# Single-Residue Changes in a Helical Minibinder for an Iron-Sulfur Cluster Biosynthesis Family Protein

The site treated here poses a mixed chemical problem. Greasy patches lie beside charged side chains of both signs, and stretches of exposed backbone offer hydrogen-bonding groups that a binder must either satisfy or leave buried without a partner. A good binder therefore has to place nonpolar bulk, charge and small polar groups each in the right spot.

The target is an iron-sulfur cluster biosynthesis family protein from Paenibacillus, possibly one domain of it. The binder is a 71-residue helical minibinder.

Target sequence: MHIQITDLAAQRLTESLNDQPGYFKVFYDMEGCGCNGIVVLLIVDEPAALDEQIETNLVPFYVDPKHQLNLESSMKLDSQANYSAYTLSSDSGVISSNLRLRDARAAAVGTASASDACML

Starting binder sequence: NNLKVKIIKKILKIILKLIRKKMKKAKDPKRGRLLTERAERTYNYFVEHEEELDEYDAMLMYHLMMNILKQ

The predicted pose of the binder on its target:
């Protein structure tokens, strides 16, 4: 499984780390957009134990094996110049035309508790 | 082992049949095959890991397959 990241997307992803450690994770949020759910890109402090690695031309991405079912073997990640959103696409078409980045690192979330973490 | 998980499994089998029927009529045959294959991978993963899945996981796979059917 591979994501080809465009130069603009790679630059914006790197900037989003704010010179701090972090990992990119593809996540399917079932509570997003009502009953339809949405794909989001998370920045996390560390991958989960069962997360699988996705090869890229920048840094490895991570995904829960169950969320990986929504993905394809070859994908492209592009940045939208006028939004802080990305486009994730594949040979089967667009997976998300409005892929949002959420910084879920503990420092970025502030005072979020362990019980509040289930609300991401 | 959860009764809800077993009910969802039966529903996914029906959804898979509907996806196969719909994608035979797809205007782009390559896209139709890729979407059918994604639906089949999802159903096969469910069947293979049924004993490990909870209700949240089963609902996730229901959503993934319903999103394919809606395309």
């Amino acid at each position: 499984m591979h994501i080809q990241i465009t130069d603009l997307a790679a630059q914006r992803l790197t900037e989003s780390l704010n010179d701090q450690p972090g990992y990119f994770k593809v996540f399917y949020d079932m509570e997003g957009c009502g009953c339809n759910g949405i794909v989001v890109l998370l920045i996390v402090d560390e991958p989960a134990a069962l997360d699988e690695q996705i090869e890229t031309n920048l840094v490895p991405f991570y995904v829960d094996p169950k969320h990986q079912l929504n993905l394809e073997s070859s994908m492209k990640l592009d940045s939208q110049a006028n939004y802080s959103a990305y486009t994730l696409s594949s040979d089967s078409g667009v997976i998300s035309s409005n892929l949002r980045l959420r910084d879920a690192r503990a420092a970025a979330v502030g005072t979020a508790s362990a019980s509040d973490a289930c609300m991401l | 082992n959860n009764l809800k998980v077993k009910i969802i499994k039966k529903i996914l089998k029906i959804i898979l049949k509907l996806i196969r029927k719909k994608m035979k009529k797809a205007k782009d045959p390559k896209r139709g095959r890729l979407l059918t294959e994604r639906a089949e991978r999802t159903y096969n993963y469910f069947v293979e890991h049924e004993e490990e899945l909870d209700e949240y996981d089963a609902m996730l796979m229901y959503h993934l397959m319903m999103n394919i059917l809606k395309q």

On the target, the nonpolar surface includes Met30 and Leu69, with the aromatic ring of Tyr28 nearby. Lys66 supplies positive charge, while Glu72 and Asp91 supply negative charge. Backbone groups are within reach at Asn70, Leu71 and Ser92. The starting binder met this surface with its second and third helices. Arg31, Leu34, Leu35, Arg38, Arg41 and Tyr45 contributed from helix 2, and Tyr56 through Asn67 lined the contact face of helix 3.

Every complex was a computed model, and each change in binding was inferred from such models, not measured. Each mutation was made in the best design so far, called the parent, and replaced it only if predicted to be better.

## Trial 1: Tyr45Trp

Binder Tyr45, on helix 2, packed on target Lys66 and Leu69. The mutation exchanged one aromatic side chain for a larger one.

With Tyr45Trp, the binder was expected to bind less tightly, and the parent was kept. The variant's interface was not modelled reliably enough to read new contacts. The bulkier tryptophan probably fitted less well in a space that tyrosine already filled.

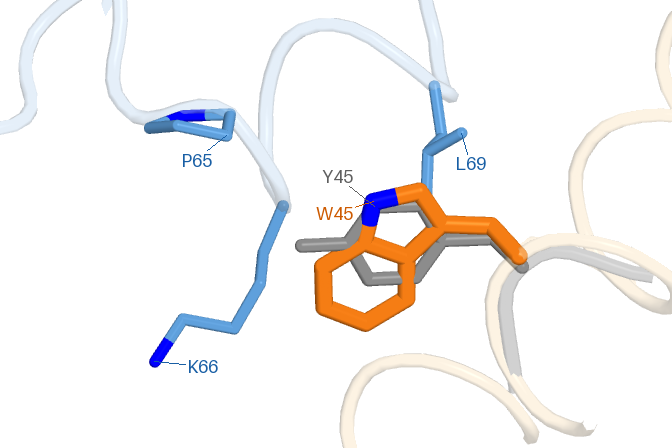
Close-up of Tyr45Trp, with the old side chain in gray, the new one in orange, and target residues Pro65, Lys66 and Leu69 in blue. Dashes in these pictures mark polar contacts in a single prediction; only those that persist from model to model count as bonds in the text.

## Trial 2: His63Ser

Binder His63, on helix 3, packed on target Met30. Serine is much smaller, but still polar.

It was through His63Ser that the binder was modified, and its predicted affinity for the target rose. The variant became the new parent. Ser63 packed on Tyr28 and hydrogen-bonded to it, and its side chain also hydrogen-bonded to the backbone of Gly37. A small hydroxyl group probably suited this polar pocket better than a bulky ring.

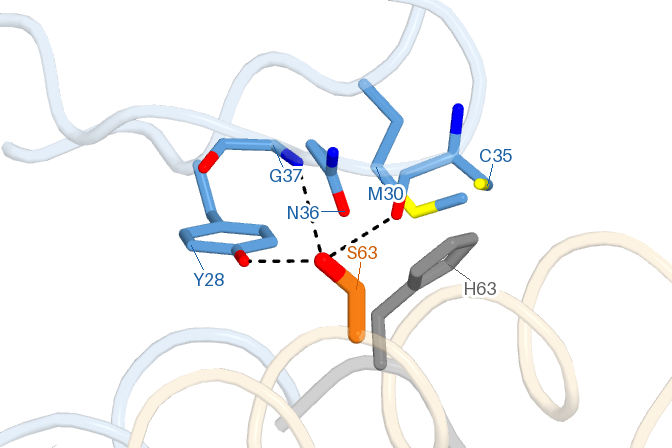
Close-up of His63Ser with target residues Tyr28, Met30, Cys35, Asn36 and Gly37.

## Trial 3: Leu35Val

Binder Leu35, on helix 2, packed on target Ser92. Valine kept the nonpolar character but shortened the side chain.

Computed for Leu35Val: weaker binding to the target. The parent stayed in place. Val35 held no lasting contact with the target. Elsewhere, the salt bridges from Lys30 to Asp91 and from Arg41 to Glu72 disappeared, as did the packing of Leu64 on Leu69. The shorter side chain probably could not fill leucine's place.

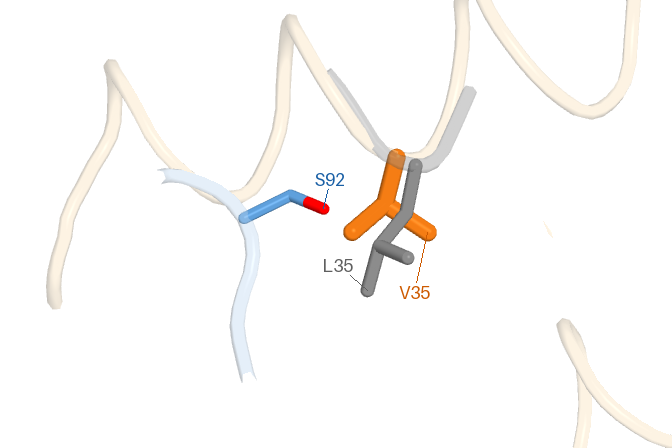
Close-up of Leu35Val with target residue Ser92.

## Trial 4: Tyr45Ser

This mutation returned to binder Tyr45, still packed on target Lys66 and Leu69, and replaced its aromatic ring with a small polar side chain.

Introducing Tyr45Ser into the binder sharply decreased its predicted affinity for the target, so the parent was unchanged. The model was too uncertain to show what Ser45 touched. Serine lacks the bulk to replace the ring's packing, which is the likely reason for the large loss.

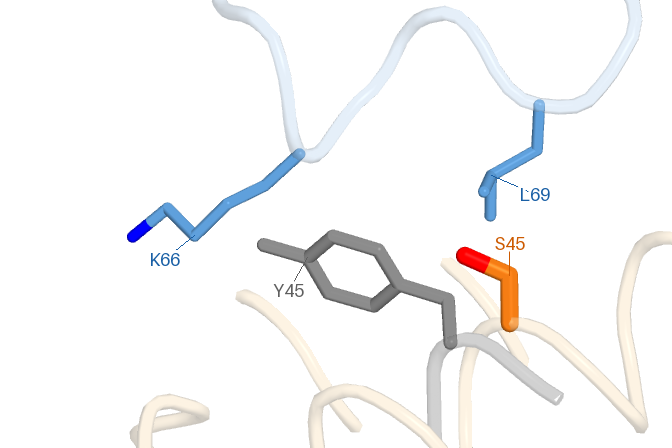
Close-up of Tyr45Ser with target residues Lys66 and Leu69.

## Trial 5: Leu60Ser

Binder Leu60, on helix 3, packed on target Tyr28, Met30, Lys66 and His67, a broad set of neighbors for one side chain. Serine is both smaller and more polar.

The Leu60Ser variant of the binder was predicted to lose much of its affinity, and it was not carried forward. Its contacts could not be assigned with confidence. The likely cause was the loss of nonpolar bulk from the middle of several packing partners.

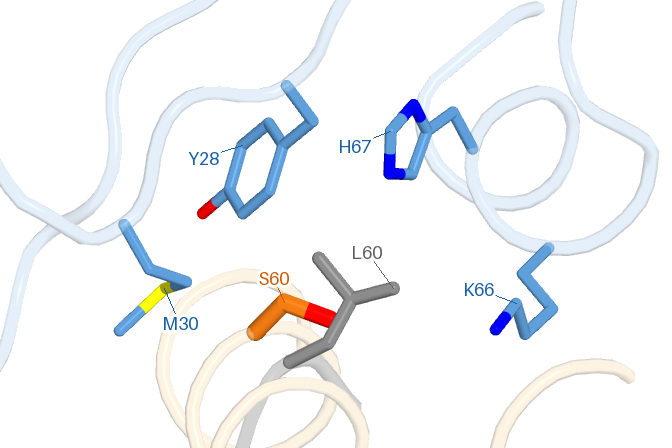
Close-up of Leu60Ser with target residues Tyr28, Met30, Lys66 and His67.

## Trial 6: His49Asn

Binder His49, on helix 2, made no lasting contact with the target. Asparagine is a smaller polar residue.

The predicted affinity conferred by His49Asn roughly equalled that of the parent, which was retained. Asn49 made no lasting contact either. A position this far out of the interface probably has little direct influence on binding.

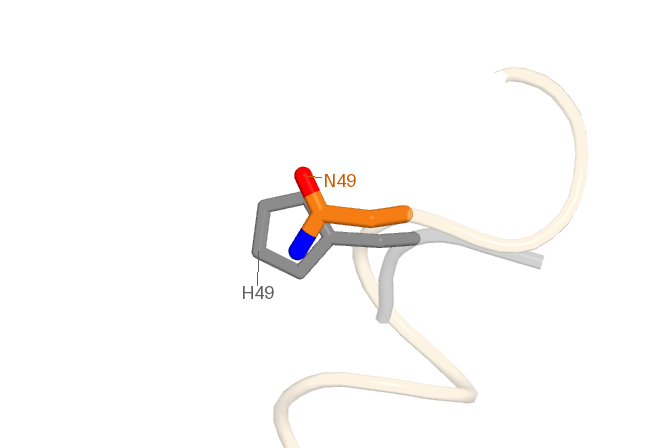
Close-up of His49Asn, with no target residue close enough to be drawn.

## Trial 7: Lys70Arg

Binder Lys70, near the end of helix 3, hydrogen-bonded to target Asn36. Arginine preserved the positive charge.

With Lys70Arg, the binder was expected to bind about as tightly as before, and the parent remained. Arg70 hydrogen-bonded to the backbone of Cys35 instead. One polar contact had been traded for another, which probably explains the small net effect.

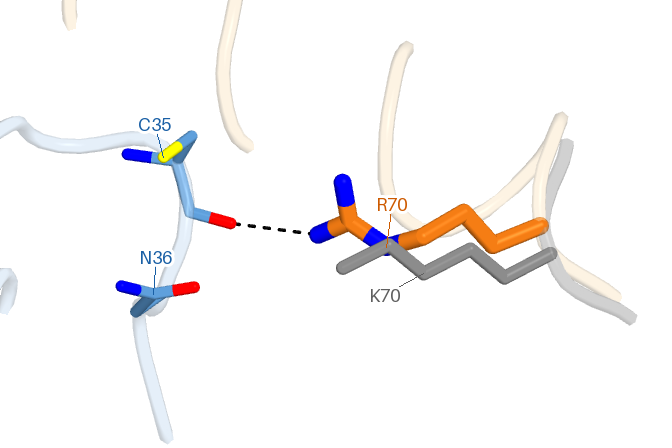
Close-up of Lys70Arg with target residues Cys35 and Asn36.

## Trial 8: Leu35His

Binder Leu35 was again the site, with its packing on target Ser92. Histidine introduced a polar ring in place of the nonpolar side chain.

It was through Leu35His that the binder was modified, and its predicted affinity for the target fell. The parent was kept. His35 made only a marginal contact with Ser92, and the packing of Leu64 on Leu69 was lost. The polar ring was probably a poor substitute for leucine's nonpolar packing.

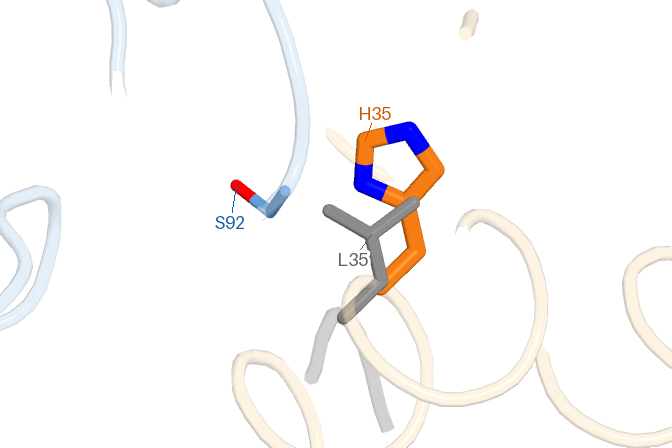
Close-up of Leu35His with target residue Ser92.

## Trial 9: Arg31Thr

Binder Arg31, on helix 2, packed on target Ser92, and its side chain hydrogen-bonded to the backbone there. Threonine is shorter and uncharged.

Computed for Arg31Thr: much weaker binding to the target. The parent was not replaced. No trustworthy set of new contacts emerged. Threonine was probably too short to replace arginine's contacts at Ser92.

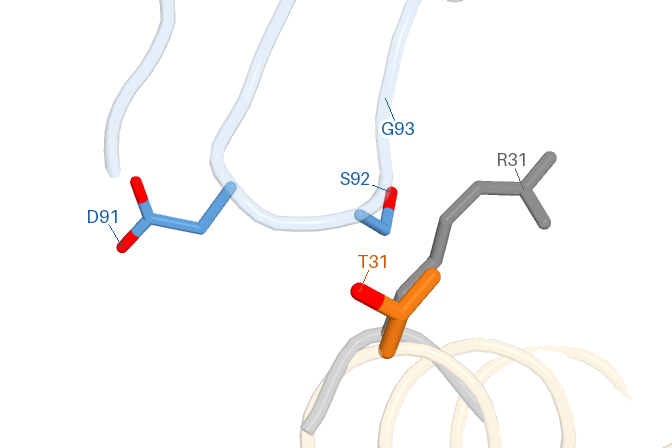
Close-up of Arg31Thr, with the variant laid onto the earlier design's pose, and target residues Asp91, Ser92 and Gly93.

## Trial 10: Asp57Glu

Binder Asp57, on helix 3, packed on target Lys66 and formed a salt bridge with it. Glutamate kept the negative charge on a longer side chain.

Introducing Asp57Glu into the binder decreased its predicted affinity for the target, and the parent was retained. Glu57 still packed on Lys66 and kept the salt bridge. The listed contacts therefore do not explain the loss.

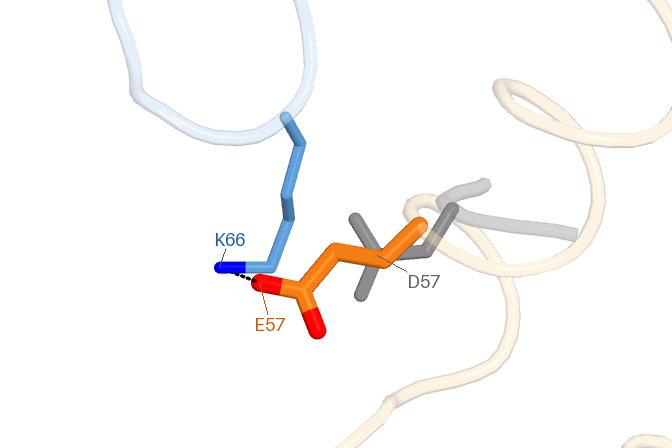
Close-up of Asp57Glu with target residue Lys66.

## Trial 11: Arg41Trp

Binder Arg41, on helix 2, formed a salt bridge with target Glu72. Tryptophan replaced its positive charge with a large, neutral aromatic group.

The Arg41Trp variant of the binder was predicted to lose a great deal of affinity, leaving the parent as it was. The modelled interface was too unsure for its contacts to be interpreted. Tryptophan cannot supply the charge that paired with Glu72, a likely source of the loss.

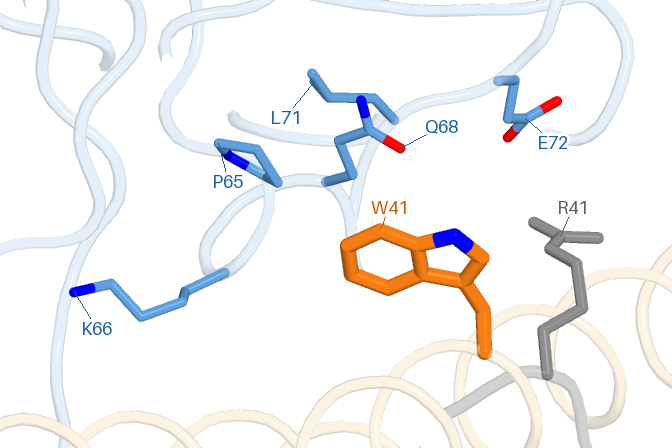
Close-up of Arg41Trp with target residues Pro65, Lys66, Gln68, Leu71 and Glu72.

## Trial 12: Thr42Ile

Binder Thr42, on helix 2, made only light contact with target Leu69. Isoleucine removed the hydroxyl group and added nonpolar surface.

The predicted affinity conferred by Thr42Ile exceeded that of the parent, and this variant took its place. Ile42 touched Leu69 just as lightly. A more nonpolar residue is compatible with leucine as a neighbor, but the contacts alone do not account for the gain.

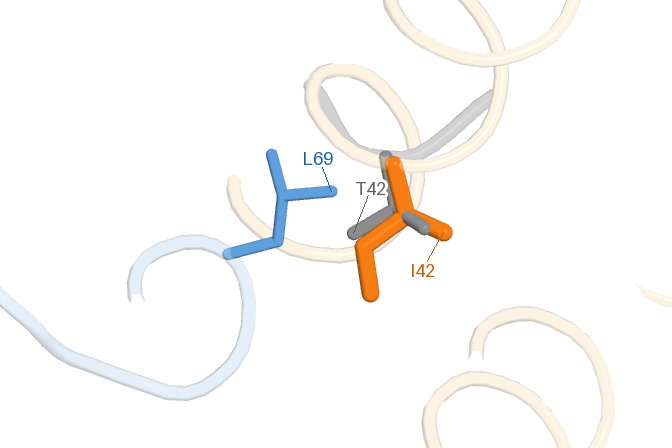
Close-up of Thr42Ile with target residue Leu69.

## Trial 13: Leu64Met

Binder Leu64, on helix 3, packed on target Tyr28, Leu69 and Asn70. Methionine is also nonpolar, but longer and more flexible.

With Leu64Met, the binder was expected to bind much more tightly, and the variant became the parent. Met64 packed on Tyr28, His67 and Asn70. Nearby, the backbone of Ser63 gained a hydrogen bond to Tyr28, and the side chain of Asn67 gained one to the backbone of Gly37. Methionine's flexibility may have helped the helix settle into this arrangement.

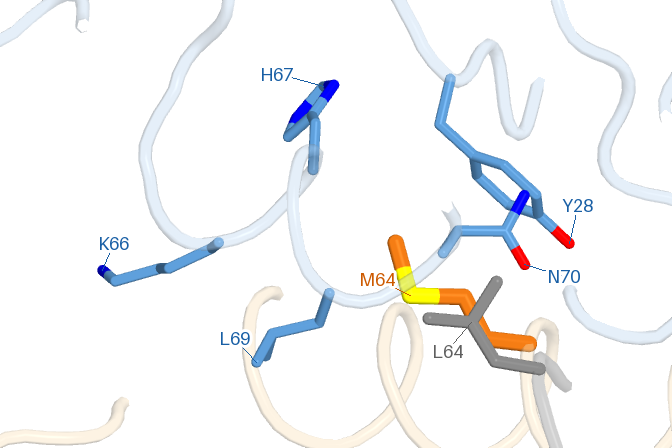
Close-up of Leu64Met with target residues Tyr28, Lys66, His67, Leu69 and Asn70.

## Trial 14: Arg38Gln

Binder Arg38, on helix 2, packed on target Asn70 and Glu72, formed a salt bridge with Glu72 and hydrogen-bonded to Ser92. Glutamine is polar but uncharged.

It was through Arg38Gln that the binder was modified, and its predicted affinity for the target fell steeply. The parent stood. Gln38 hydrogen-bonded to the backbone of Leu69 and Asn70, and Met64 gained packing on Leu69. However, Lys30 no longer packed on Asp91, and Arg41 lost its hydrogen bond to the backbone of Leu71. The new hydrogen bonds probably did not make up for the missing charge opposite Glu72.

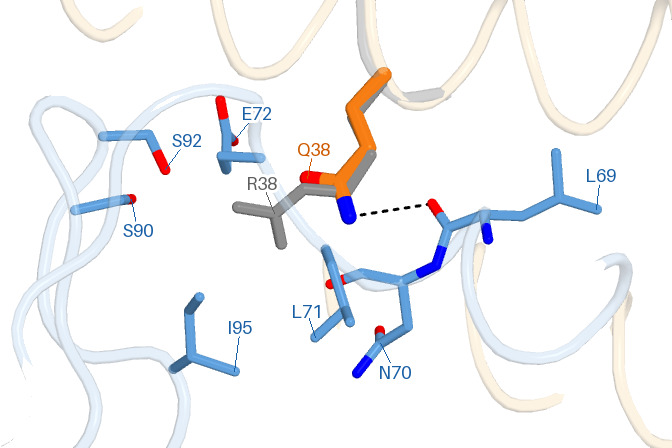
Close-up of Arg38Gln with target residues Leu69, Asn70, Leu71, Glu72, Ser90, Ser92 and Ile95.

## Trial 15: Lys70Arg

The exchange at binder position 70 was repeated in the newer parent, where Lys70 only grazed target Asn36.

Computed for Lys70Arg: essentially unaltered binding to the target. The parent was kept. Arg70 lightly touched Cys35 and Asn36. Both residues carry the same charge and sat at the fringe of the interface, so a small effect is unsurprising.

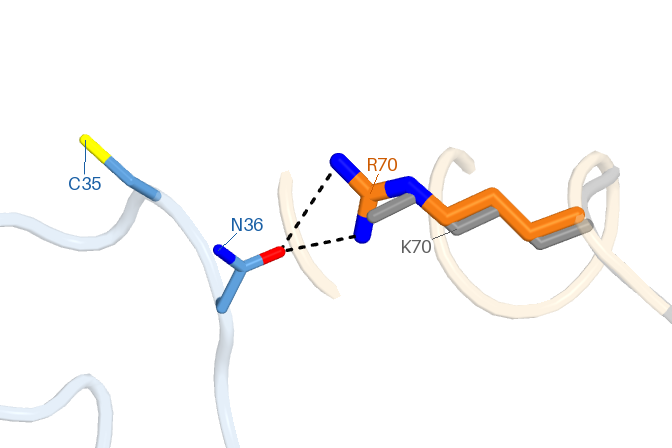
Close-up of Lys70Arg in the later parent, with target residues Cys35 and Asn36.

## Trial 16: Leu18Lys

Binder Leu18, on helix 1, had no lasting contact with the target. Lysine replaced a nonpolar side chain with a charged one.

Introducing Leu18Lys into the binder left its predicted affinity for the target about the same, and the parent was retained. Lys18 made no lasting contact either, which probably explains the lack of effect.

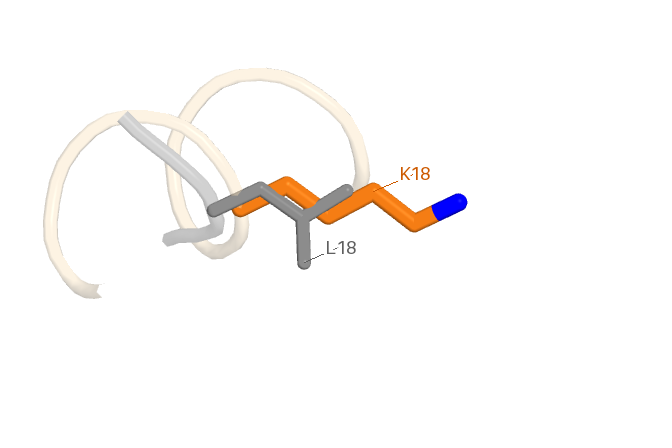
Close-up of Leu18Lys, with no target residue close enough to be drawn.

## Final design

The best design carried His63Ser, Thr42Ile and Leu64Met, and was predicted to bind far more tightly than the starting binder.

Final binder sequence: NNLKVKIIKKILKIILKLIRKKMKKAKDPKRGRLLTERAERIYNYFVEHEEELDEYDAMLMYSMMMNILKQ

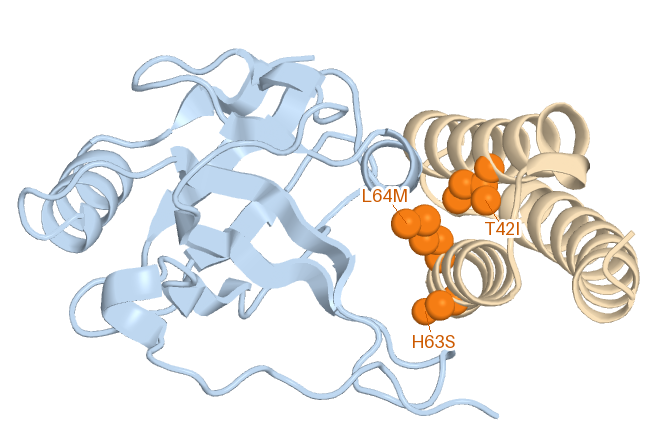
The whole final complex, with the target in pale blue, the binder in pale orange, and the side chains that differ from the start as orange spheres.

## What this target wants from a binder

The predictions favor positive charge on helix 2 opposite the target's acidic and backbone-rich edge. Arginine was preferred at 31, 38 and 41, where it served Ser92, Glu72 and the backbone of Leu71. Uncharged replacements at these positions all carried large predicted losses, even when glutamine at 38 found new hydrogen bonds.

They also favor well-fitted nonpolar and aromatic packing. Leucine was preferred at 35 over valine or histidine, and at 60 over serine. Tyrosine was preferred at 45 over both a larger ring and a small polar residue. Methionine at 64 and isoleucine at 42 were favored over the original residues, although the reason at 42 remains unclear.

Small and polar is not always a fault: serine suited position 63, beside Tyr28 and Gly37. Opposite Lys66, aspartate at 57 was preferred to glutamate, so matching the charge alone was not enough. Positions 18, 49 and 70 tolerated the changes tried and offered little predicted leverage.

The main things to avoid are removing charge opposite Glu72, cutting away the bulk at 45 or 60, and assuming that a larger side chain will pack better.